# Shaping a nanobody against an ester cyclase

The starting design is a 119-residue nanobody set against an ester cyclase from Actinomycetes.

Target sequence: MSQREQLIRGIYRTMFETGDVTLADRIVTPGFVDHAAPPAPVPAGPDQLRAVVTYLHSVLTDIRYEIEDVLHDGDRLAYRTTMSATQTGELFGFPPNGRGFCTTQIHIVRFDGDRIAEHWACRDDLGALRQLGHIA

Starting nanobody: QVQLQESGGGLVQAGGSLRLSCAASGSDTIFNSMGWYRQAPGKLRELVAAITKREITAYADSVKGRFTISRDNAKNTVYLQMNSLKAEDTAVYYCNAQLVTRKEVYDYWGQGTQVTVSS

Backbone model:
């Protein structure tokens, strides 16, 4: 397992699953861009990562990630995850109903040295909404 | 296999109370969510109340202040205390339990128990 793969697994275990954003400056570059985040007035940099993690924990509990496939190409790392959580806040305009979901996500990150400079993702949000019972 | 058994339904006068219970058997795990849904004739099944394993609750607006959901993880059982019952609460009430693992979602439903509120 490469150092970059170990870093990615560590980020999910120590930040996304816990909500602890204190290490964001060590994880991403000062110019970090999250292309998968919704448009927001959050400038490029670690605050984009903090905002996403904080938002997830405001609407979900029991957040867990399993990292499945990891592919390497130069300074890019692509990985497939399974994310699970329970909805406890308003999500995509739908009120919470105490149900949970378990869905696939695919992510691409670009490294600059030991830190992540860019992030892309495609998330099965439609699958999550179906499992939550908000849509057919 | 997981089976959900509802109890406590019946006929009650408006303003009265009922307590529904639902016990899960066939699993030692603590469910991520347990709850109650209801369906009246000609209507879609709707959430009544749900409670997570962390005891975070959700209620339909129509029952807030009148219904209270609780769970006993040791007995793998969920309860719905229904007070100040109204005619519009008449429905079949279904127990639901959901297990969310790191890989899959499992969804379990009871057979339903009738609640009838006479005016």
């Amino acid at each position: 397992m490469s150092q970059r793969e170990q870093l990615i697994r560590g980020i999910y275990r120590t930040m996304f699953e816990t909500g602890d954003v204190t290490l964001a400056d060590r994880i991403v570059t000062p110019g970090f861009v999250d292309h998968a985040a919704p448009p927001a007035p959050v400038p490029a940099g670690p605050d984009q990562l903090r905002a996403v993690v904080t938002y997830l924990h405001s609407v979900l509990t029991d957040i867990r990630y399993e990292i499945e496939d990891v592919l390497h190409d130069g300074d890019r790392l692509a990985y497939r995850t399974t994310m699970s959580a329970t909805q406890t806040g308003e999500l995509f305009g739908f009120p919470p109903n105490g149900r949970g979901f378990c869905t696939t996500q695919i992510h691409i990150v670009r490294f600059d040295g030991d830190r992540i400079a860019e992030h892309w993702a495609c998330r099965d949000d439609l699958g999550a909404l179906r499992q939550l019972g908000h849509i057919a | 296999q997981v089976q959900l058994q509802e109890s406590g339904g019946g006929l009650v006068q408006a303003g009265g109370s009922l307590r529904l219970s639902c016990a899960a058997s066939g699993s030692d795990t603590i469910f991520n969510s347990m709850g109650w849904y209801r369906q009246a004739p000609g209507k879609l099944r709707e959430l009544v109340a749900a409670i997570t394993k962390r005891e975070i609750t959700a209620y339909a607006d129509s029952v807030k202040g009148r219904f209270t959901i609780s769970r006993d993880n040791a007995k793998n059982t969920v309860y719905l205390q229904m007070n100040s019952l109204k005619a519009e609460d008449t429905a079949v009430y279904y127990c639901n339990a959901q297990l969310v693992t790191r890989k899959e979602v499992y969804d379990y439903w009871g057979q339903g128990t009738q609640v009838t509120v006479s005016s």

Numbering is sequential along each chain, without an antibody scheme. All structures and binding changes here come from computer prediction, not measurement.

The nanobody's CDR3 follows a target strand: Asn96 and Asp107 engage target Arg99, Gln98 hydrogen-bonds to the backbone of target Gly100, and Val105 rests on target Phe101 and Cys102. Binder Arg102 forms salt bridges with target Glu17 and Glu66, close to the like-charged Arg64. In CDR2, Arg54 pairs with target Asp62 and Ile56 touches target Thr88, while Ser33 in CDR1 bonds to the backbone of target Gly98. Every substitution below is in the binder.

## Trial 1

Q: What does Thr52Tyr/Val100Leu/Arg102Asp do to the starting design?

A: It is predicted to be severely damaging, with no reliable pose. Asp102 puts a short acid where arginine paired with target Glu17 and Glu66, and Tyr52 adds bulk near target Thr86 and Gly98. Either could interfere, but neither is separated from the larger leucine over target Gly100. The starting design remains the running best.

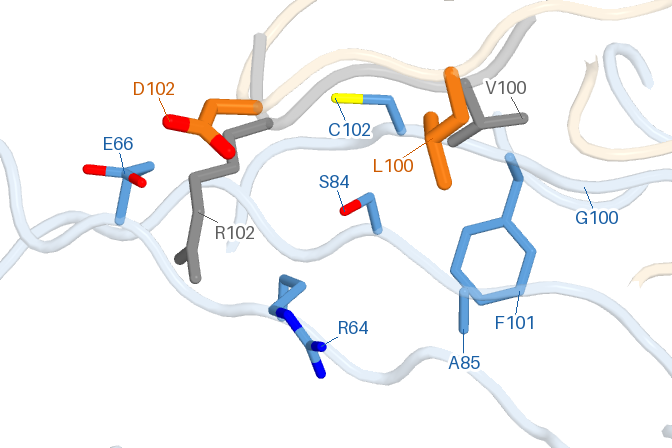
Arg102Asp and Val100Leu, overlaid on the earlier pose near target Arg64, Glu66 and Gly100, with old side chains gray, new ones orange and target residues blue. Here and below, any dashes link polar atoms that lie close in one sampled model; the discussion ignores those that don't recur across predictions.

## Trial 2

Q: How does Ala50Trp fare in CDR2?

A: It is predicted to be strongly advantageous and becomes the running best. Alanine only grazed target Asn97 and Gly98, whereas tryptophan lies against Thr88, Pro96, Asn97 and Gly98. Its broad ring probably covers loop surface that a methyl group cannot reach. Framework Tyr37 also gains a hydrogen bond to target Arg99, although binder Ala58, Gln98 and Val105 lose some packing.

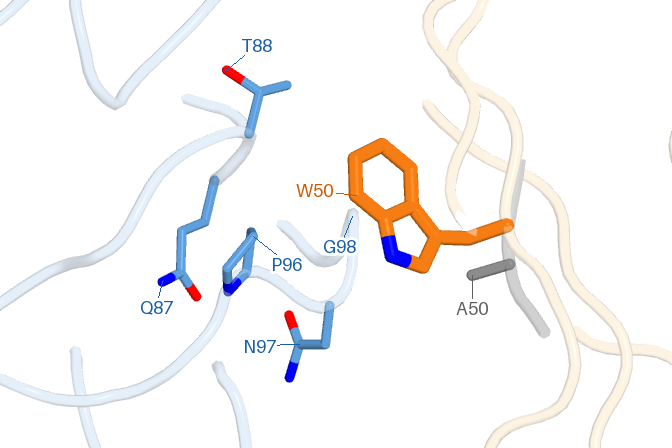
Ala50Trp beside target Thr88, Pro96, Asn97 and Gly98.

## Trial 3

Q: What follows from Arg102Glu in CDR3?

A: The substitution is predicted to be tolerated, leaving the running best in place. Arginine's salt bridges, now with target Glu66 and Glu68, disappear, as does binder Arg54's with target Asp62. Glutamate still packs against Glu66, suggesting that this position needs no positive charge.

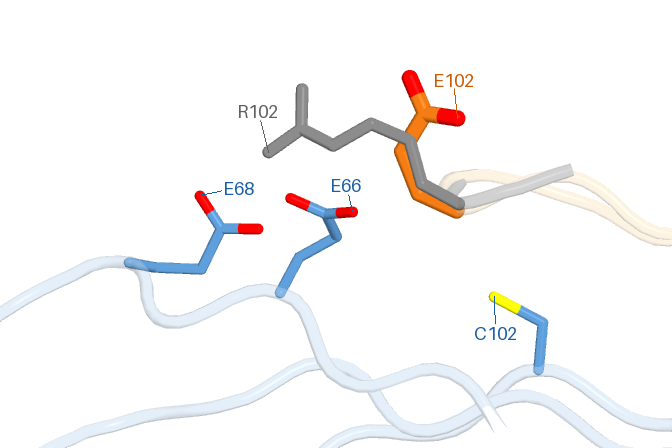
Arg102Glu near target Glu66 and Glu68.

## Trial 4

Q: What about Ser33Glu/Thr101Val/Arg102His?

A: Heavy damage is predicted, no dependable pose emerges, and the set is dropped. Ser33 bonded to the backbone of target Gly98, where a longer, charged glutamate may not fit. Thr101 had little contact to lose, and histidine lacks arginine's reach toward target Glu66. The individual effects are unresolved.

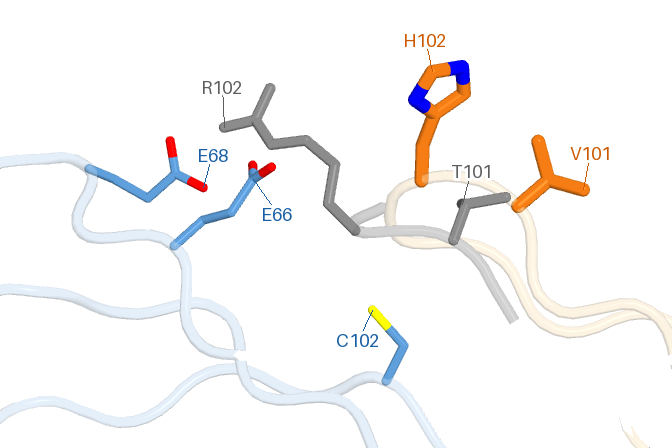
Arg102His and Thr101Val near target Glu66, Glu68 and Cys102.

## Trial 5

Q: How does Ala58Ser/Arg102Gln compare with the running best?

A: The pair is predicted to be tolerated, without gain, and is not kept. Neither residue at binder position 58 holds a steady contact. Gln102 gives up the salt bridges but packs against target Arg64, Glu66 and Thr82, hydrogen-bonding to Ser84 and the Glu66 backbone. This looks like an even trade.

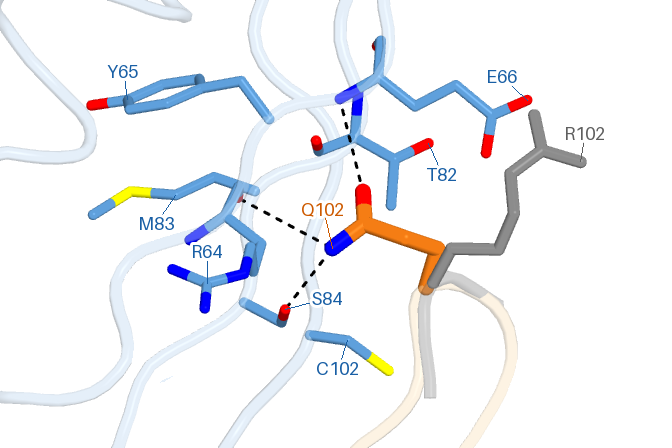
Arg102Gln among target Arg64, Glu66, Thr82 and Ser84.

## Trial 6

Q: What happens with Trp50Ala/Gln98Glu/Leu99Glu?

A: These substitutions are predicted to be very damaging, lack a credible pose and are discarded. Ala50 removes the ring covering target Pro96 to Gly98. Glu98 loses the amide that could donate a hydrogen bond to the target Gly100 backbone, while Leu99 had no stable contact. The starting design had a pose with alanine, so the new acids probably contribute.

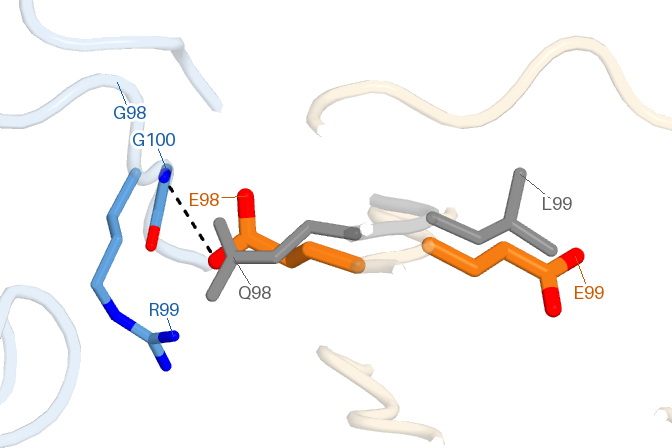
Gln98Glu and Leu99Glu beside target Gly98, Arg99 and Gly100.

## Trial 7

Q: Where does Thr29Phe/Arg54Lys/Arg102Gln lead?

A: The combination is predicted to be advantageous and becomes the running best. Lys54 preserves the salt bridge with target Asp62. Gln102 packs against target Arg64 and Glu66 and bonds to Ser84, plausibly suiting a patch of mixed charge. Binder position 29 has no steady contact before or after. Since Gln102 brought no gain in trial 5, the contacts do not reveal the source of the improvement.

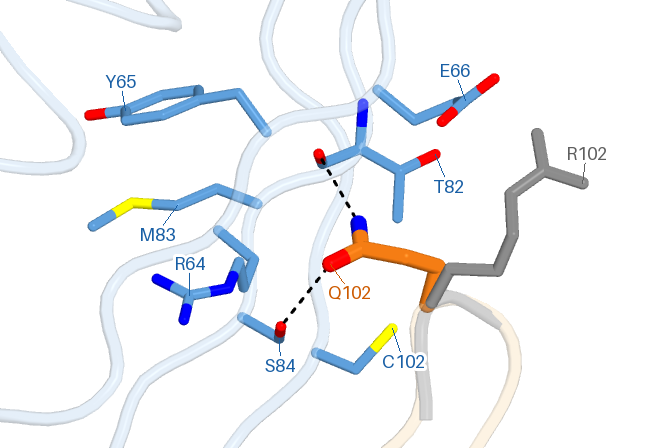
Arg102Gln with target Arg64, Glu66 and Ser84.

## Trial 8

Q: What is the effect of Ile56Arg/Thr101Ile/Glu104Ser?

A: It is predicted to be badly damaging, so the running best stands. Ile56 nestled against target Thr61 and Thr88, but arginine merely brushes Thr88. Binder positions 101 and 104 lose their faint contacts, and Tyr37 loses its bond to target Arg99. New contacts, including binder Lys103 with target Glu68, do not compensate. Lost hydrophobic packing is a plausible cause, though it is not isolated.

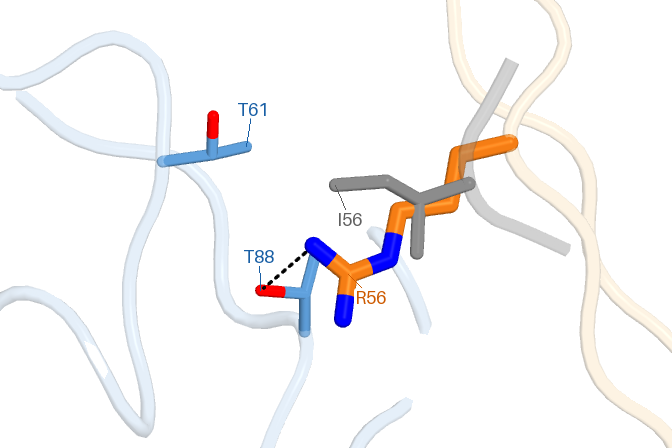
Ile56Arg beside target Thr61 and Thr88.

## Trial 9

Q: What does Thr52Val do in CDR2?

A: It is predicted to be tolerated, with essentially no change, and is not adopted. Replacing a hydroxyl with a methyl shifts packing from target Thr61 to Thr86, Thr88 and Gly98. Binder Lys53 takes over the salt bridge to target Asp62 from Lys54, and Asn32 and Trp50 gain hydrogen bonds, with no apparent net benefit.

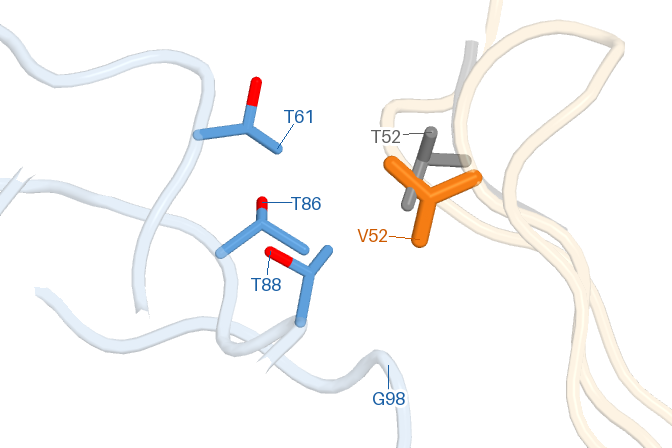
Thr52Val among target Thr61, Thr86, Thr88 and Gly98.

## Trial 10

Q: How does CDR3 take Val100Leu/Thr101Ser/Gln102Met?

A: The prediction is that all three together are tolerated, and the running best is unchanged. Leu100 extends beyond target Gly100 to Phe101 and Cys102, while Ser101 stays peripheral. Met102 loses the hydrogen bond to target Ser84 but adds packing against Tyr65, Thr82 and Met83. A flexible nonpolar chain seems to serve here too.

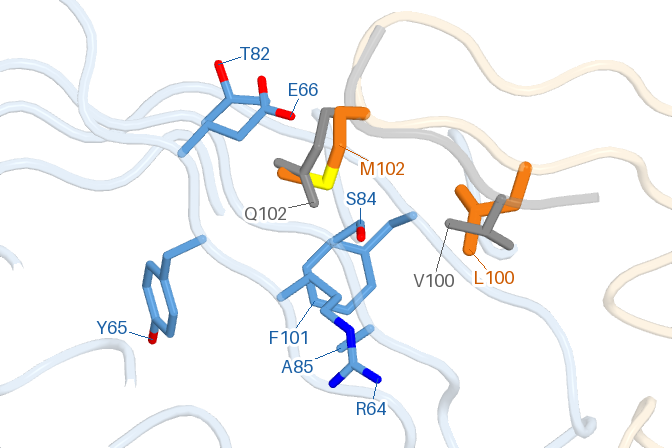
Gln102Met and Val100Leu near target Arg64, Glu66, Thr82 and Phe101.

## Trial 11

Q: What comes of Asn32Thr/Gln102Asp/Asp107Gln?

A: The set is predicted to be severely damaging, yields no trustworthy pose and is left behind. Gln107 cannot keep aspartate's salt bridge with target Arg99. Asp102 may be too short to reproduce glutamine's contacts, and charge alone is an unlikely explanation because glutamate was tolerated there. Asn32 only skimmed target Asp62 and Thr86.

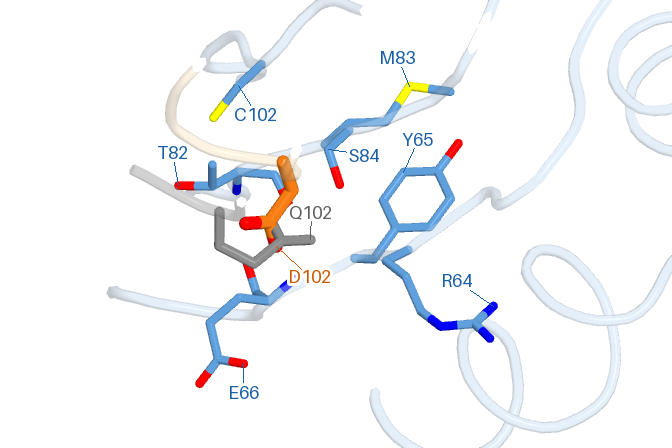
Gln102Asp, overlaid on the earlier pose near target Arg64, Glu66 and Ser84.

## Trial 12

Q: And Trp50Leu/Lys53Tyr/Val105Asn?

A: A very damaging result is predicted, without a convincing pose, and nothing is carried forward. Leucine lacks the flat ring that covered target Pro96 to Gly98, Tyr53 removes a positive charge beside target Asp62, and Asn105 puts a polar group where valine met target Phe101. Any of these could contribute.

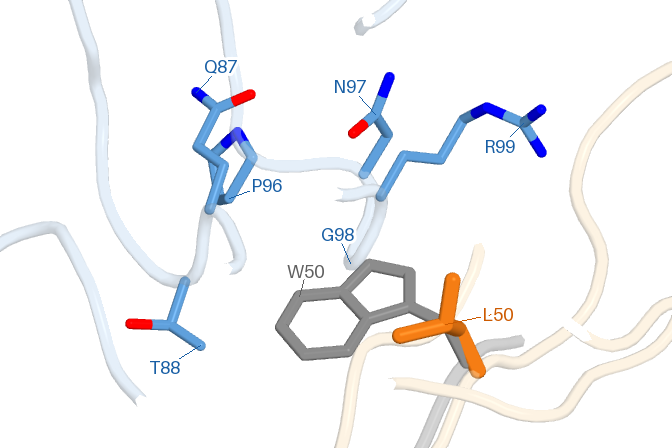
Trp50Leu, overlaid on the earlier pose beside target Thr88, Pro96, Asn97 and Gly98.

## Trial 13

Q: How does Thr52Val/Glu55Gly perform?

A: The pair is predicted to be advantageous and becomes the running best. Val52 keeps contact with target Thr61 and adds Thr88. Binder Asn32 bonds to target Asp62 as Lys53 and Lys54 release it, and Trp50 bonds to the target Pro96 backbone. Thr52Val alone was neutral, which points to Gly55, by itself or with valine. Position 55 has no steady contact either way, so glycine may help CDR2 settle.

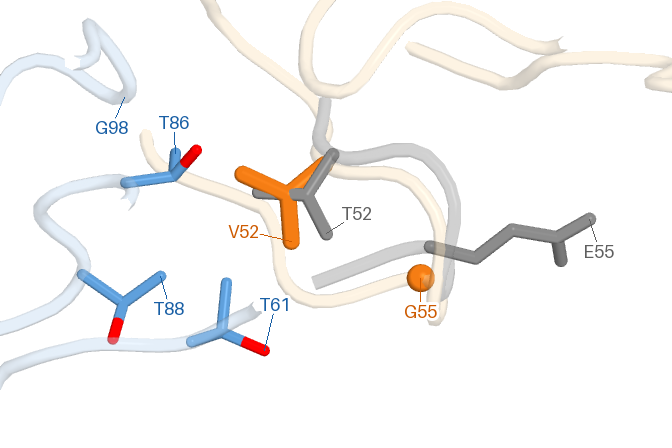
Thr52Val and Glu55Gly near target Thr61, Thr86 and Thr88.

## Trial 14

Q: What results from Gln102Tyr/Lys103Met/Glu104Gly?

A: This is predicted to be highly damaging, with no secure pose, so the running best is retained. A rigid tyrosine may not fit where glutamine bonded to target Ser84 and the Thr82 backbone. Lys103 and Glu104 hardly reached target Cys102, but replacing them could reshape CDR3.

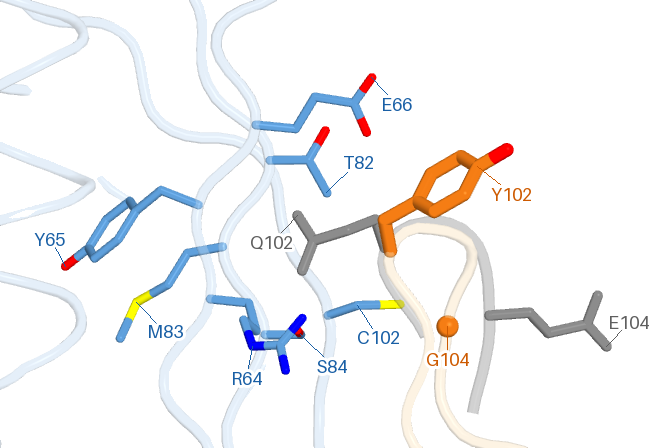
Gln102Tyr and Glu104Gly, overlaid on the earlier pose near target Glu66, Ser84 and Cys102.

## Trial 15

Q: What does Trp50Ser do?

A: It is predicted to be plainly damaging and is not kept. Serine bonds to the backbone of target Asn97 but forfeits the ring's packing and its bond to Pro96. Binder Asn96 also loses its bond to target Arg99. A small polar group apparently cannot replace broad coverage of this loop.

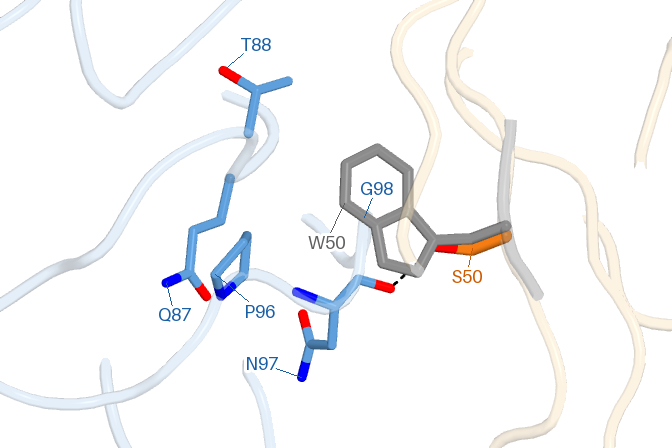
Trp50Ser beside target Thr88, Pro96, Asn97 and Gly98.

## What the target wants

The overall best design comes from trial 13 and carries Thr29Phe/Ala50Trp/Thr52Val/Arg54Lys/Glu55Gly/Arg102Gln. It has a confidently modelled interface and is predicted to bind far better than the start.

Final nanobody: QVQLQESGGGLVQAGGSLRLSCAASGSDFIFNSMGWYRQAPGKLRELVAWIVKKGITAYADSVKGRFTISRDNAKNTVYLQMNSLKAEDTAVYYCNAQLVTQKEVYDYWGQGTQVTVSS

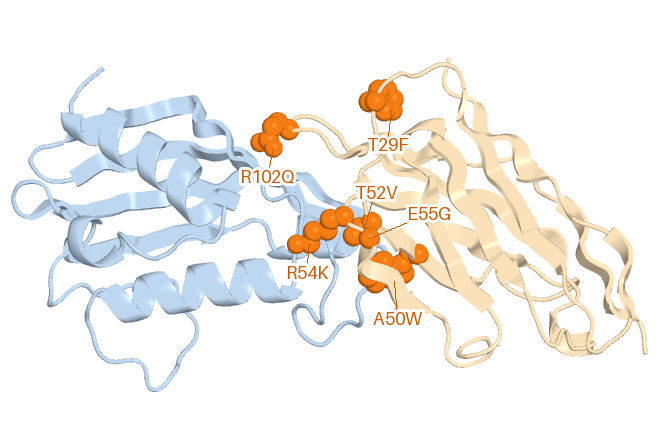
The final complex, with the target pale blue, the binder pale orange and side chains that differ from the start as orange spheres.

The predictions most clearly favor tryptophan at binder position 50, covering target Thr88 and Pro96 to Gly98. Nearby, they favor Val52 paired with Gly55, and a hydrophobic Ile56 against target Thr88.

The modelled interface also holds target Arg99 with binder Tyr37, Asn96 and Asp107. Binder Ser33 and Gln98 supply hydrogen bonds to the target backbone, while Val100 and Val105 give nonpolar cover over target Gly100 and Phe101. Binder position 102 accepts long, flexible side chains of any charge.

The predictions argue against shrinking Trp50. With less certainty, because these changes came in groups, they also disfavor aspartate or rings at 102, acids at 33 and 98, arginine at 56, a polar residue at 105 and loss of the acid at 107.